Substitutions in a nanobody against a Parcubacteria SET domain protein

The target is a SET domain-containing protein from the Parcubacteria group, possibly one domain of a longer chain. The site spans helices rich in acidic residues and neighboring strands and loops bearing several aromatic side chains.

Target sequence: MARPHRPPQFKLRTRKSAAGIGLYAEEAIPKNRFVIEYWGKLVSDARAEKILGKYLFDLENGKHIAGGTRKNIARYINHSCRPNCESRTVGNRVYIFSIKKIKAGDELTYDYGEEYFDGFIKEVGCRCVKCA

Starting nanobody (VHH): QVQLVESGGGSAQPGGSLRLSCAVSGSLFNIIYAGWFRQAPGKQRELVARIATIDGRTNYADSVKGRFTISRDNGWNTVYLQSNSLKPEDSAVYYCNVERFFFKSGSVRDYWGQGTQVTVSS

A model of the two together, with the target as the first chain:
Amino acid sequence: MARPHRPPQFKLRTRKSAAGIGLYAEEAIPKNRFVIEYWGKLVSDARAEKILGKYLFDLENGKHIAGGTRKNIARYINHSCRPNCESRTVGNRVYIFSIKKIKAGDELTYDYGEEYFDGFIKEVGCRCVKCA
Amino acid sequence: QVQLVESGGGSAQPGGSLRLSCAVSGSLFNIIYAGWFRQAPGKQRELVARIATIDGRTNYADSVKGRFTISRDNGWNTVYLQSNSLKPEDSAVYYCNVERFFFKSGSVRDYWGQGTQVTVSS
Repeated sequence: MARPHRPPQFKLRTRKSAAGIGLYAEEAIPKNRFVIEYWGKLVSDARAEKILGKYLFDLENGKHIAGGTRKNIARYINHSCRPNCESRTVGNRVYIFSIKKIKAGDELTYDYGEEYFDGFIKEVGCRCVKCA
Repeated sequence: QVQLVESGGGSAQPGGSLRLSCAVSGSLFNIIYAGWFRQAPGKQRELVARIATIDGRTNYADSVKGRFTISRDNGWNTVYLQSNSLKPEDSAVYYCNVERFFFKSGSVRDYWGQGTQVTVSS
């Protein structure tokens, strides 16, 4: 079933980053603004267990967003220990909002959470701009 | 789907040993920890030991440090808890656990086995 996407509100571009590929602002973004939707097919937990990939977004309501589609450029938003964005879940949709002013040329980032830091970053090193 | 089956529980005398095993099947994609929890009657389930999948780093509850050792085979098909110098207060149902991480949501999902009883005589 097709769902209407909320289009990006600002110019964004993917580029190489310290963490591989990242999503970058091409214009200034004020604080507390909608930036982009984390978009994909809505799938059940059971289906998510079969397709398992790094772009699944767990909605914690029995469903996931399968964000591995090329149309979902929000999938390239990397982790930062001091992010400039956050994800906000509303119903079955996920919106990325700025939480501080973002300059043109800045990489968009959000915090993947303490379990990500403890499980992956602490022992192998964080590659965000602050820690790299 | 991940499935966990514990074995090796049973009765022990104080000072004795038991080796718990957890057979792990299904996809291990983004499993970040494997571990053992326990729950005694009337108490909350508590962490006993945890091992990180990326580097083998371990964490133990203070009550079991020096007595219990968590380990695994190379393929993560089996996770073990070697439980030495057992005390009556170690009596509980022991549960195998794995945690899967979902990168983009920053969330964790826990998977549990059915549990295996450990009883240490007083």

Numbering is sequential along each chain and follows no antibody scheme. Every structure and binding outcome here is a computational prediction, not a measurement. Each step modifies the baseline, the best design so far.

At the start, the binder's CDR3 makes most of the contacts, with K104 among target Y38, Y55, F57 and Y112. CDR2 meets the target helix carrying F120 and E123, and CDR1 touches the loop around target G53.

Step 1 evaluates F29V and V108Y, and the predicted effect on binding is strongly unfavorable. In the baseline, F29 of CDR1 rests on target L52, G53 and K54, and V108 of CDR3 on target E115. The variant cannot be placed reliably. Valine may be too short to cover the loop, or tyrosine too bulky beside the helix.

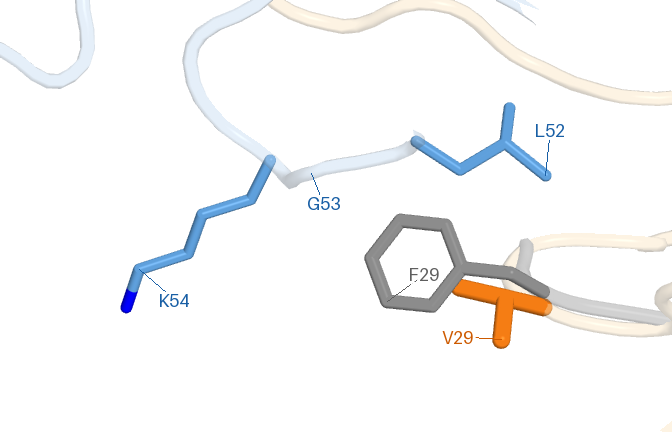
F29V laid onto the baseline pose near target L52, G53 and K54, with the old side chain gray, the new one orange and target residues blue. Only one of the repeated predictions is pictured each time, with dashes for its possible hydrogen bonds; the description keeps to bonds found in a majority of the models.

In step 2, adding D55R and F101L should make binding tighter. In CDR2, D55 puts a negative charge beside target E123. Arginine removes that likely repulsion and hydrogen-bonds with the E123 backbone. In CDR3, leucine keeps the phenylalanine's contacts with target E115 and Y116 but gives up Y112 and F120. Binder Y33 also gains a hydrogen bond to target D118. Charge relief is a plausible cause, though neither substitution is tested alone. Both enter the baseline.

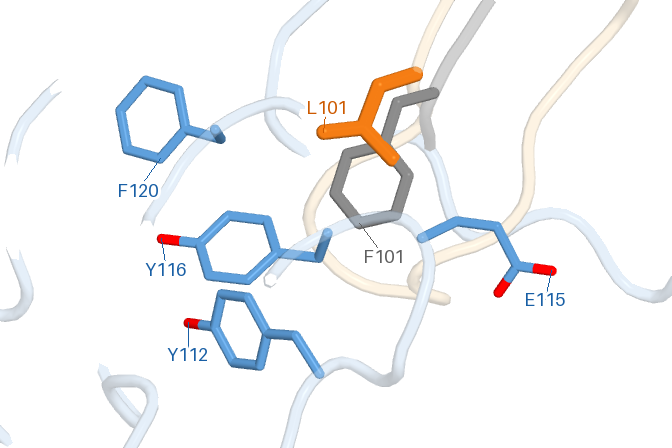
F101L with target Y112, E115, Y116 and F120.

Step 3, R57T with F102L, is predicted to come out far behind the baseline. R57 of CDR2 forms a salt bridge with target E123 and a hydrogen bond to the D118 backbone, while F102 of CDR3 lies on target L56, D58 and H64. No dependable complex emerges. Threonine lacks arginine's charge and reach, and leucine lacks the flat ring, so either loss could matter.

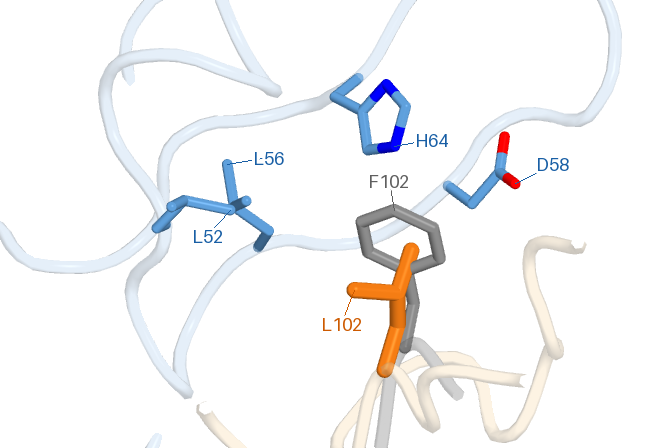
F102L with target L52, L56, D58 and H64.

For I54L and S107R in step 4, the computed call is unfavorable. Leucine in CDR2 keeps the isoleucine's contacts with target F120 and E123 but loses V124. Arginine in CDR3 gains a salt bridge to target E60 at the cost of the serine's hydrogen bond to D58. Binder Y33 also loses a hydrogen bond to target D118. The new charge pair apparently does not offset these losses.

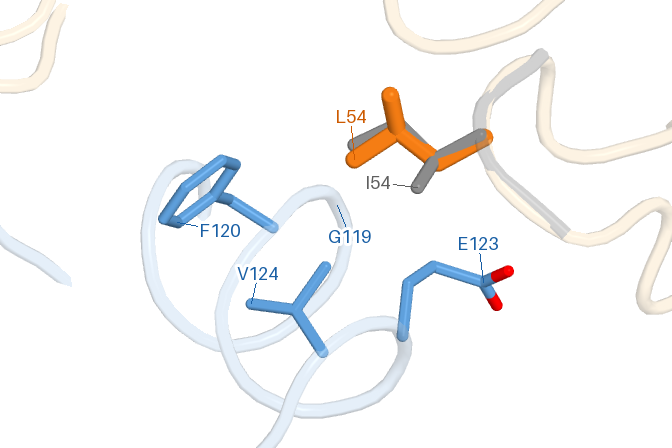
I54L with target G119, F120, E123 and V124.

Step 5 adds Y33S and R55Y, which should make binding much weaker. Y33 of CDR1 hydrogen-bonds to both the side chain and backbone of target D118 and lies against G119, while binder R55 engages target E123. The variant's position is uncertain. Serine probably cannot carry its hydroxyl as far as tyrosine does, and R55Y removes a positive charge next to an acidic helix.

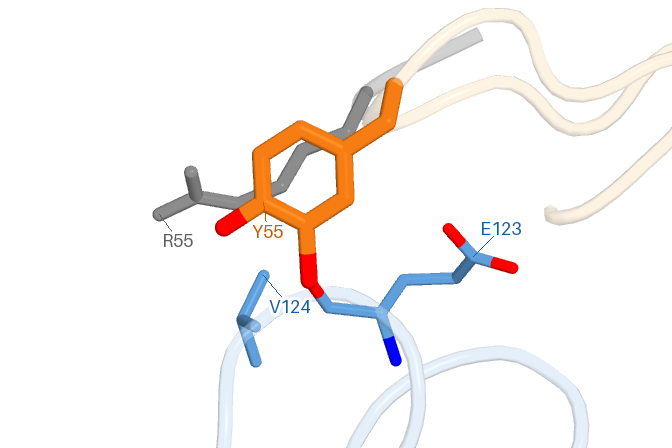
R55Y with target E123 and V124.

With L101S and F103A, step 6 is expected to fall behind the baseline. Where leucine covers target E115 and Y116, serine only grazes Y116. Alanine keeps the phenylalanine's contact with target Y116 and exchanges F120 for Y112. Binder G106 gains a backbone hydrogen bond to target Y112, but binder Y33, R55 and R57 each lose a hydrogen bond to the helix. Shrinking both CDR3 side chains may leave too little nonpolar surface here.

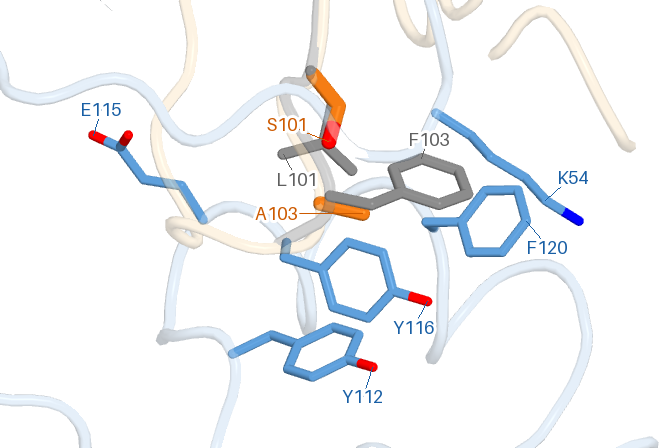
F103A and L101S with target K54, Y112, E115, Y116 and F120.

Step 7 evaluates R55Y and K104E, and the prediction is strongly unfavorable. Besides its aromatic contacts, binder K104 hydrogen-bonds to target Y112 and the backbones of R75 and I77. The variant finds no convincing fit. Glutamate cannot donate those hydrogen bonds and would put a negative charge in an aromatic pocket. However, R55Y, which removes the arginine beside target E123, also features in step 5 and could be responsible.

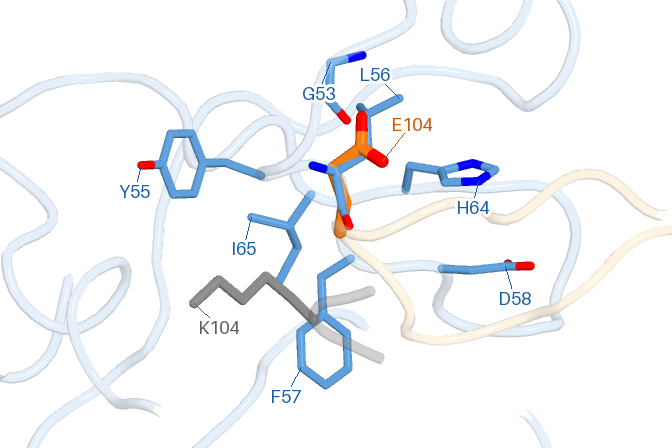
K104E laid onto the baseline pose, with target residues including Y55, L56, F57 and D58.

In step 8, adding L101F and K104R should weaken binding. The restored phenylalanine touches target E115 and Y116, just as leucine does. Arginine keeps the lysine's pocket contacts except the hydrogen bond to the target I77 backbone. Elsewhere, binder Y33 loses a hydrogen bond to target D118, and binder R57 and S107 lose contact with target E123 and D58, respectively. The cost may come from small shifts across the interface.

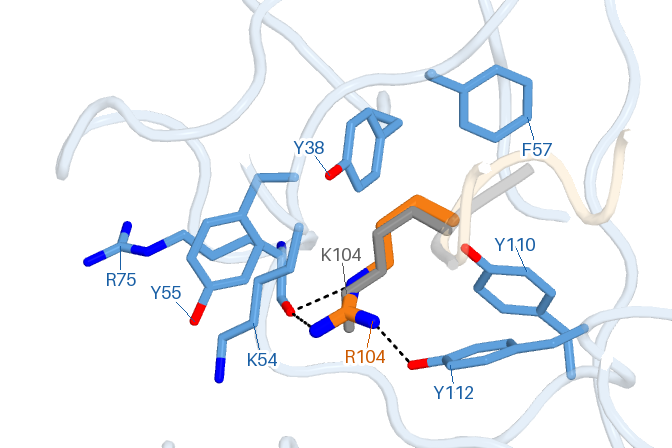
K104R with target Y38, K54, Y55, F57, R75, Y110 and Y112.

Step 9 pairs A52N with K104R and is predicted to come out ahead of the baseline. In CDR2, asparagine retains the alanine's contact with target E123 and adds a hydrogen bond to the G119 backbone. Arginine sits as in step 8. A few contacts lapse, including binder I54 against target V124. Since K104R appears in both steps, their difference points to the partner substitutions, with the new asparagine hydrogen bond a plausible benefit. Both substitutions are carried forward.

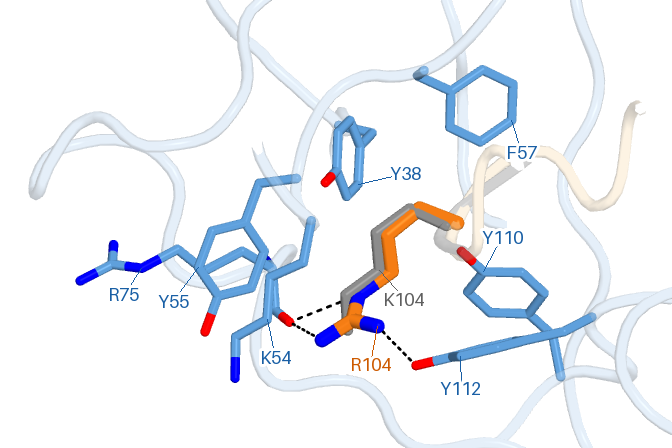
K104R with target Y38, K54, Y55, F57, R75, Y110 and Y112.

For E99K and F103P in step 10, both in CDR3, the computed call is favorable. Glutamate and lysine alike only brush target E115, though a positive charge may suit this acidic neighborhood better. Proline keeps the phenylalanine's contact with target Y116 and trades F120 for Y112, as alanine does in step 6. It may also steady the loop beside the pocket residue. The contacts alone do not explain the gain. Both join the baseline.

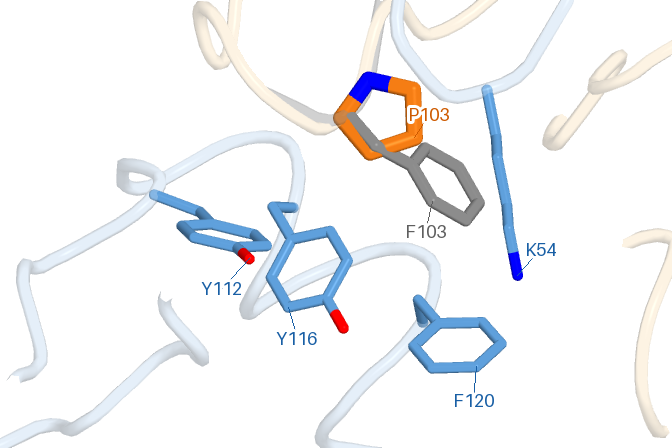
F103P with target K54, Y112, Y116 and F120.

Step 11 adds I54R and G106P, which should weaken binding sharply. Binder I54 lies against target F120 and E123, and G106 of CDR3 only skims target Y112 and E115. The modelling yields no trustworthy arrangement. Arginine may be a poor replacement for compact nonpolar packing, while proline could forbid a backbone bend that glycine allows.

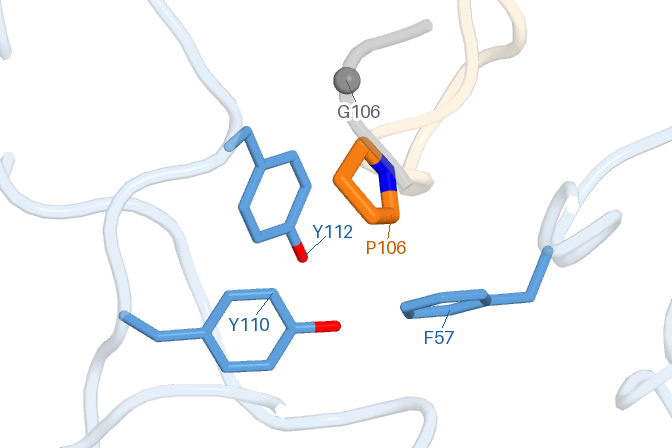
G106P with target F57, Y110 and Y112.

Step 12, Y33K with R104N, is expected to trail the baseline. Lysine replaces the tyrosine's hydrogen bonds and G119 contact with salt bridges to target E115 and D118. The shorter asparagine keeps hydrogen bonds to target Y110 and Y112 and touches F57, but loses Y55 and the R75 backbone. Binder N52 switches its hydrogen bond from target G119 to E123. As in step 4, extra salt bridges do not seem to repay the contacts given up.

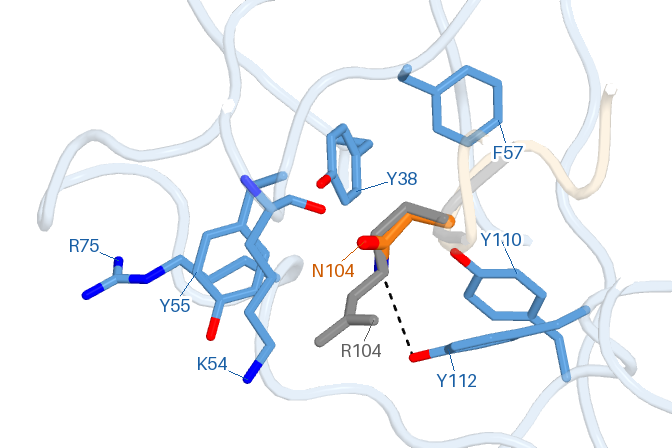
R104N with target Y38, K54, Y55, F57, R75, Y110 and Y112.

Step 13 evaluates N52S and Y111W, and the predicted effect is unfavorable. Serine hydrogen-bonds to target E123 instead of the G119 backbone. In CDR3, tryptophan still touches target E49 but loses the tyrosine's hydrogen bond to it. Binder R100 loses its salt bridge to E49 and its contact with target L52. Binder V2 and N30 gain hydrogen bonds, but these appear not to make up for the disruption around E49 and G119.

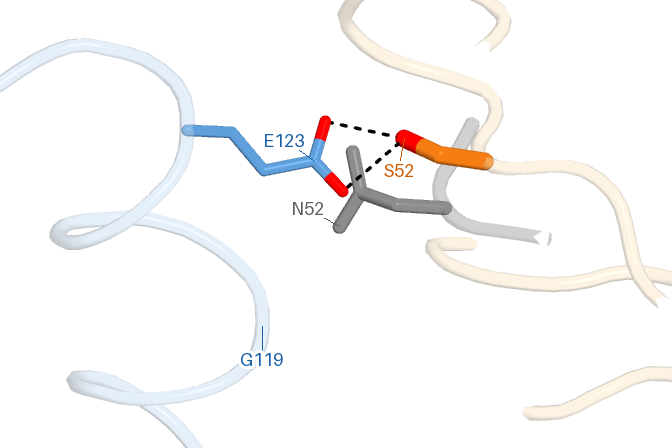
N52S with target G119 and E123.

In step 14, adding N30G and R50K should make binding little different. N30 of CDR1 is only at the fringe of target K54, and glycine makes no lasting contact. R50 of CDR2 forms a salt bridge with target D118, which lysine scarcely reaches. That bridge may be dispensable, at least with the positive charge retained. The baseline stays as it is.

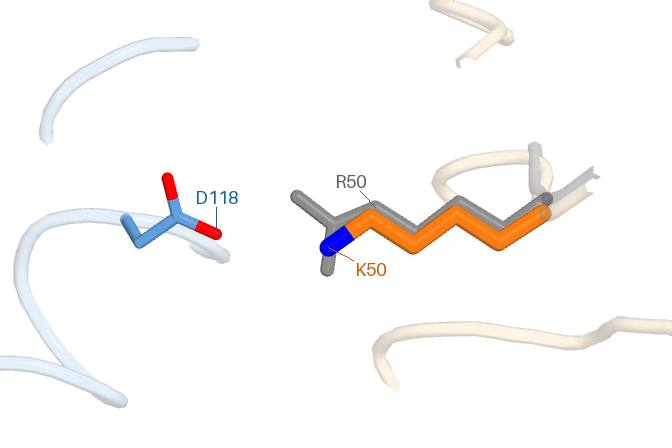
R50K with target D118.

With R50N and R109I, step 15 is predicted to land far behind the baseline. These remove the positive charges that pair binder R50 with target D118 and R109 of CDR3 with target D45 and D58. No credible binding geometry results. Step 14 makes the double salt bridge of R109 the likelier loss, although asparagine, unlike lysine, also neutralizes position 50.

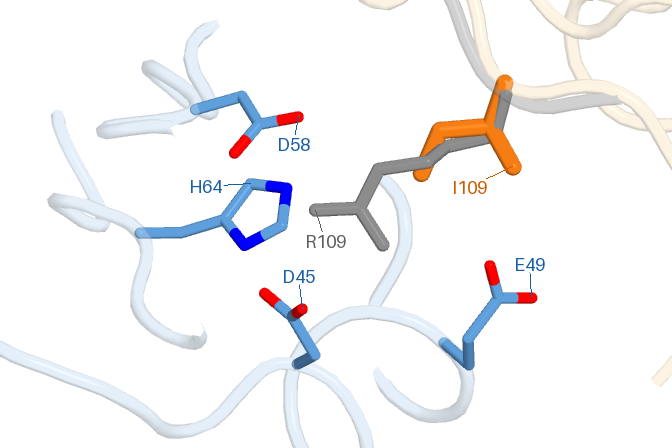
R109I laid onto the baseline pose, with target D45, E49, D58 and H64.

For F102Y and R104V in step 16, the computed call is neutral. Tyrosine keeps the ring contacts with target L56, D58 and H64. Valine loses the arginine's hydrogen bonds to target R75 and Y112, yet touches Y38, Y55, F57 and Y112 and keeps the main-chain hydrogen bond to Y110. Packing may matter more than charge in this pocket, unless F102Y masks a cost. Neither substitution is kept.

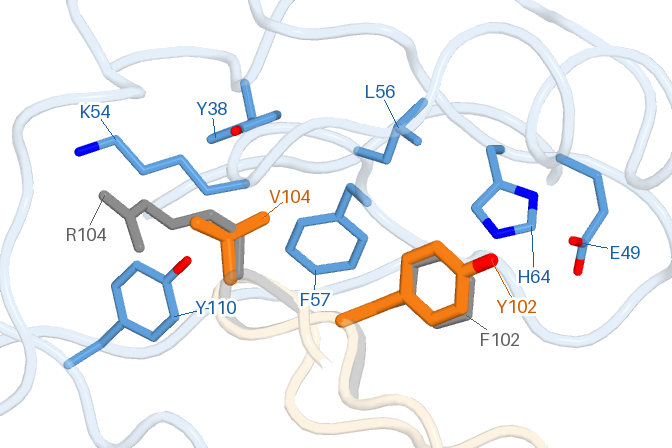
R104V and F102Y with target residues including Y38, L56, F57, H64 and Y110.

Step 17 adds L101K and R104W, which should make binding much weaker. Binder L101 rests on target E115 and Y116, and binder R104 occupies the aromatic pocket. The variant cannot be positioned with confidence. Tryptophan may be too wide for the pocket, or lysine may pack less well than leucine despite the nearby glutamate.

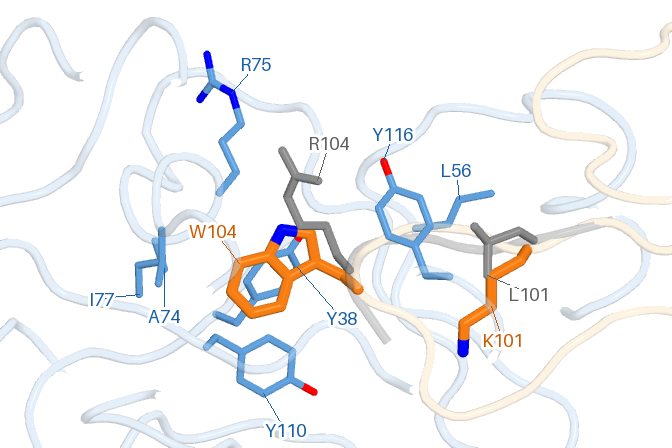
R104W and L101K with target residues including Y38, R75, I77, Y110 and Y116.

The best design overall comes from step 10 and carries A52N, D55R, E99K, F101L, F103P and K104R. It is predicted to bind far better than the start, with moderate confidence in the modelled interface.

Final sequence: QVQLVESGGGSAQPGGSLRLSCAVSGSLFNIIYAGWFRQAPGKQRELVARINTIRGRTNYADSVKGRFTISRDNGWNTVYLQSNSLKPEDSAVYYCNVKRLFPRSGSVRDYWGQGTQVTVSS

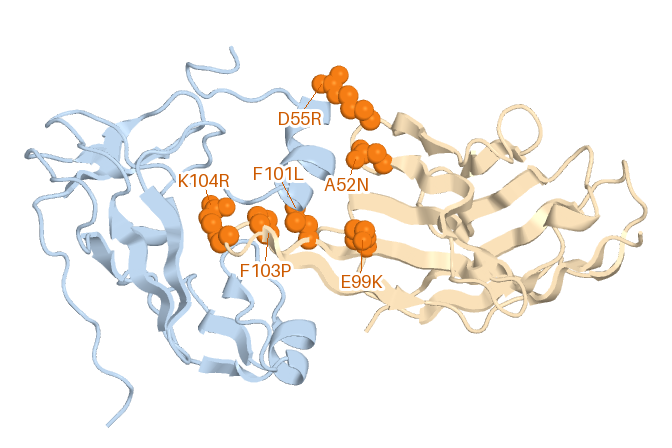
The final complex, with the target pale blue, the binder pale orange and side chains that differ from the start as orange spheres.

Because substitutions come in pairs, preferences at single positions remain inferences. In CDR3, the predictions favor leucine at 101 and proline at 103 against target Y116, an aromatic ring at 102 over target L56 and H64, and a side chain at 104 that fits among the pocket's aromatics. Arginine or lysine serves there, and valine appears tolerated. Binder S105 and S107 hydrogen-bond to target D58, while binder R100, R109 and Y111 engage the acidic patch of target D45, E49 and D58.

Along the target helix from D118 to E123, the predictions favor hydrogen-bonding Y33 and N52, nonpolar I54, and arginines at binder 55 and 57, with positive charge nearby at 50 and 99. Binder F29 covers the loop at target G53. The predictions argue against acidic residues facing the target's carboxylates, glutamate or tryptophan in the pocket, tyrosine at 55, proline at 106, shrinking both 101 and 103 to very small side chains, and giving up established hydrogen bonds and packing merely to add a salt bridge.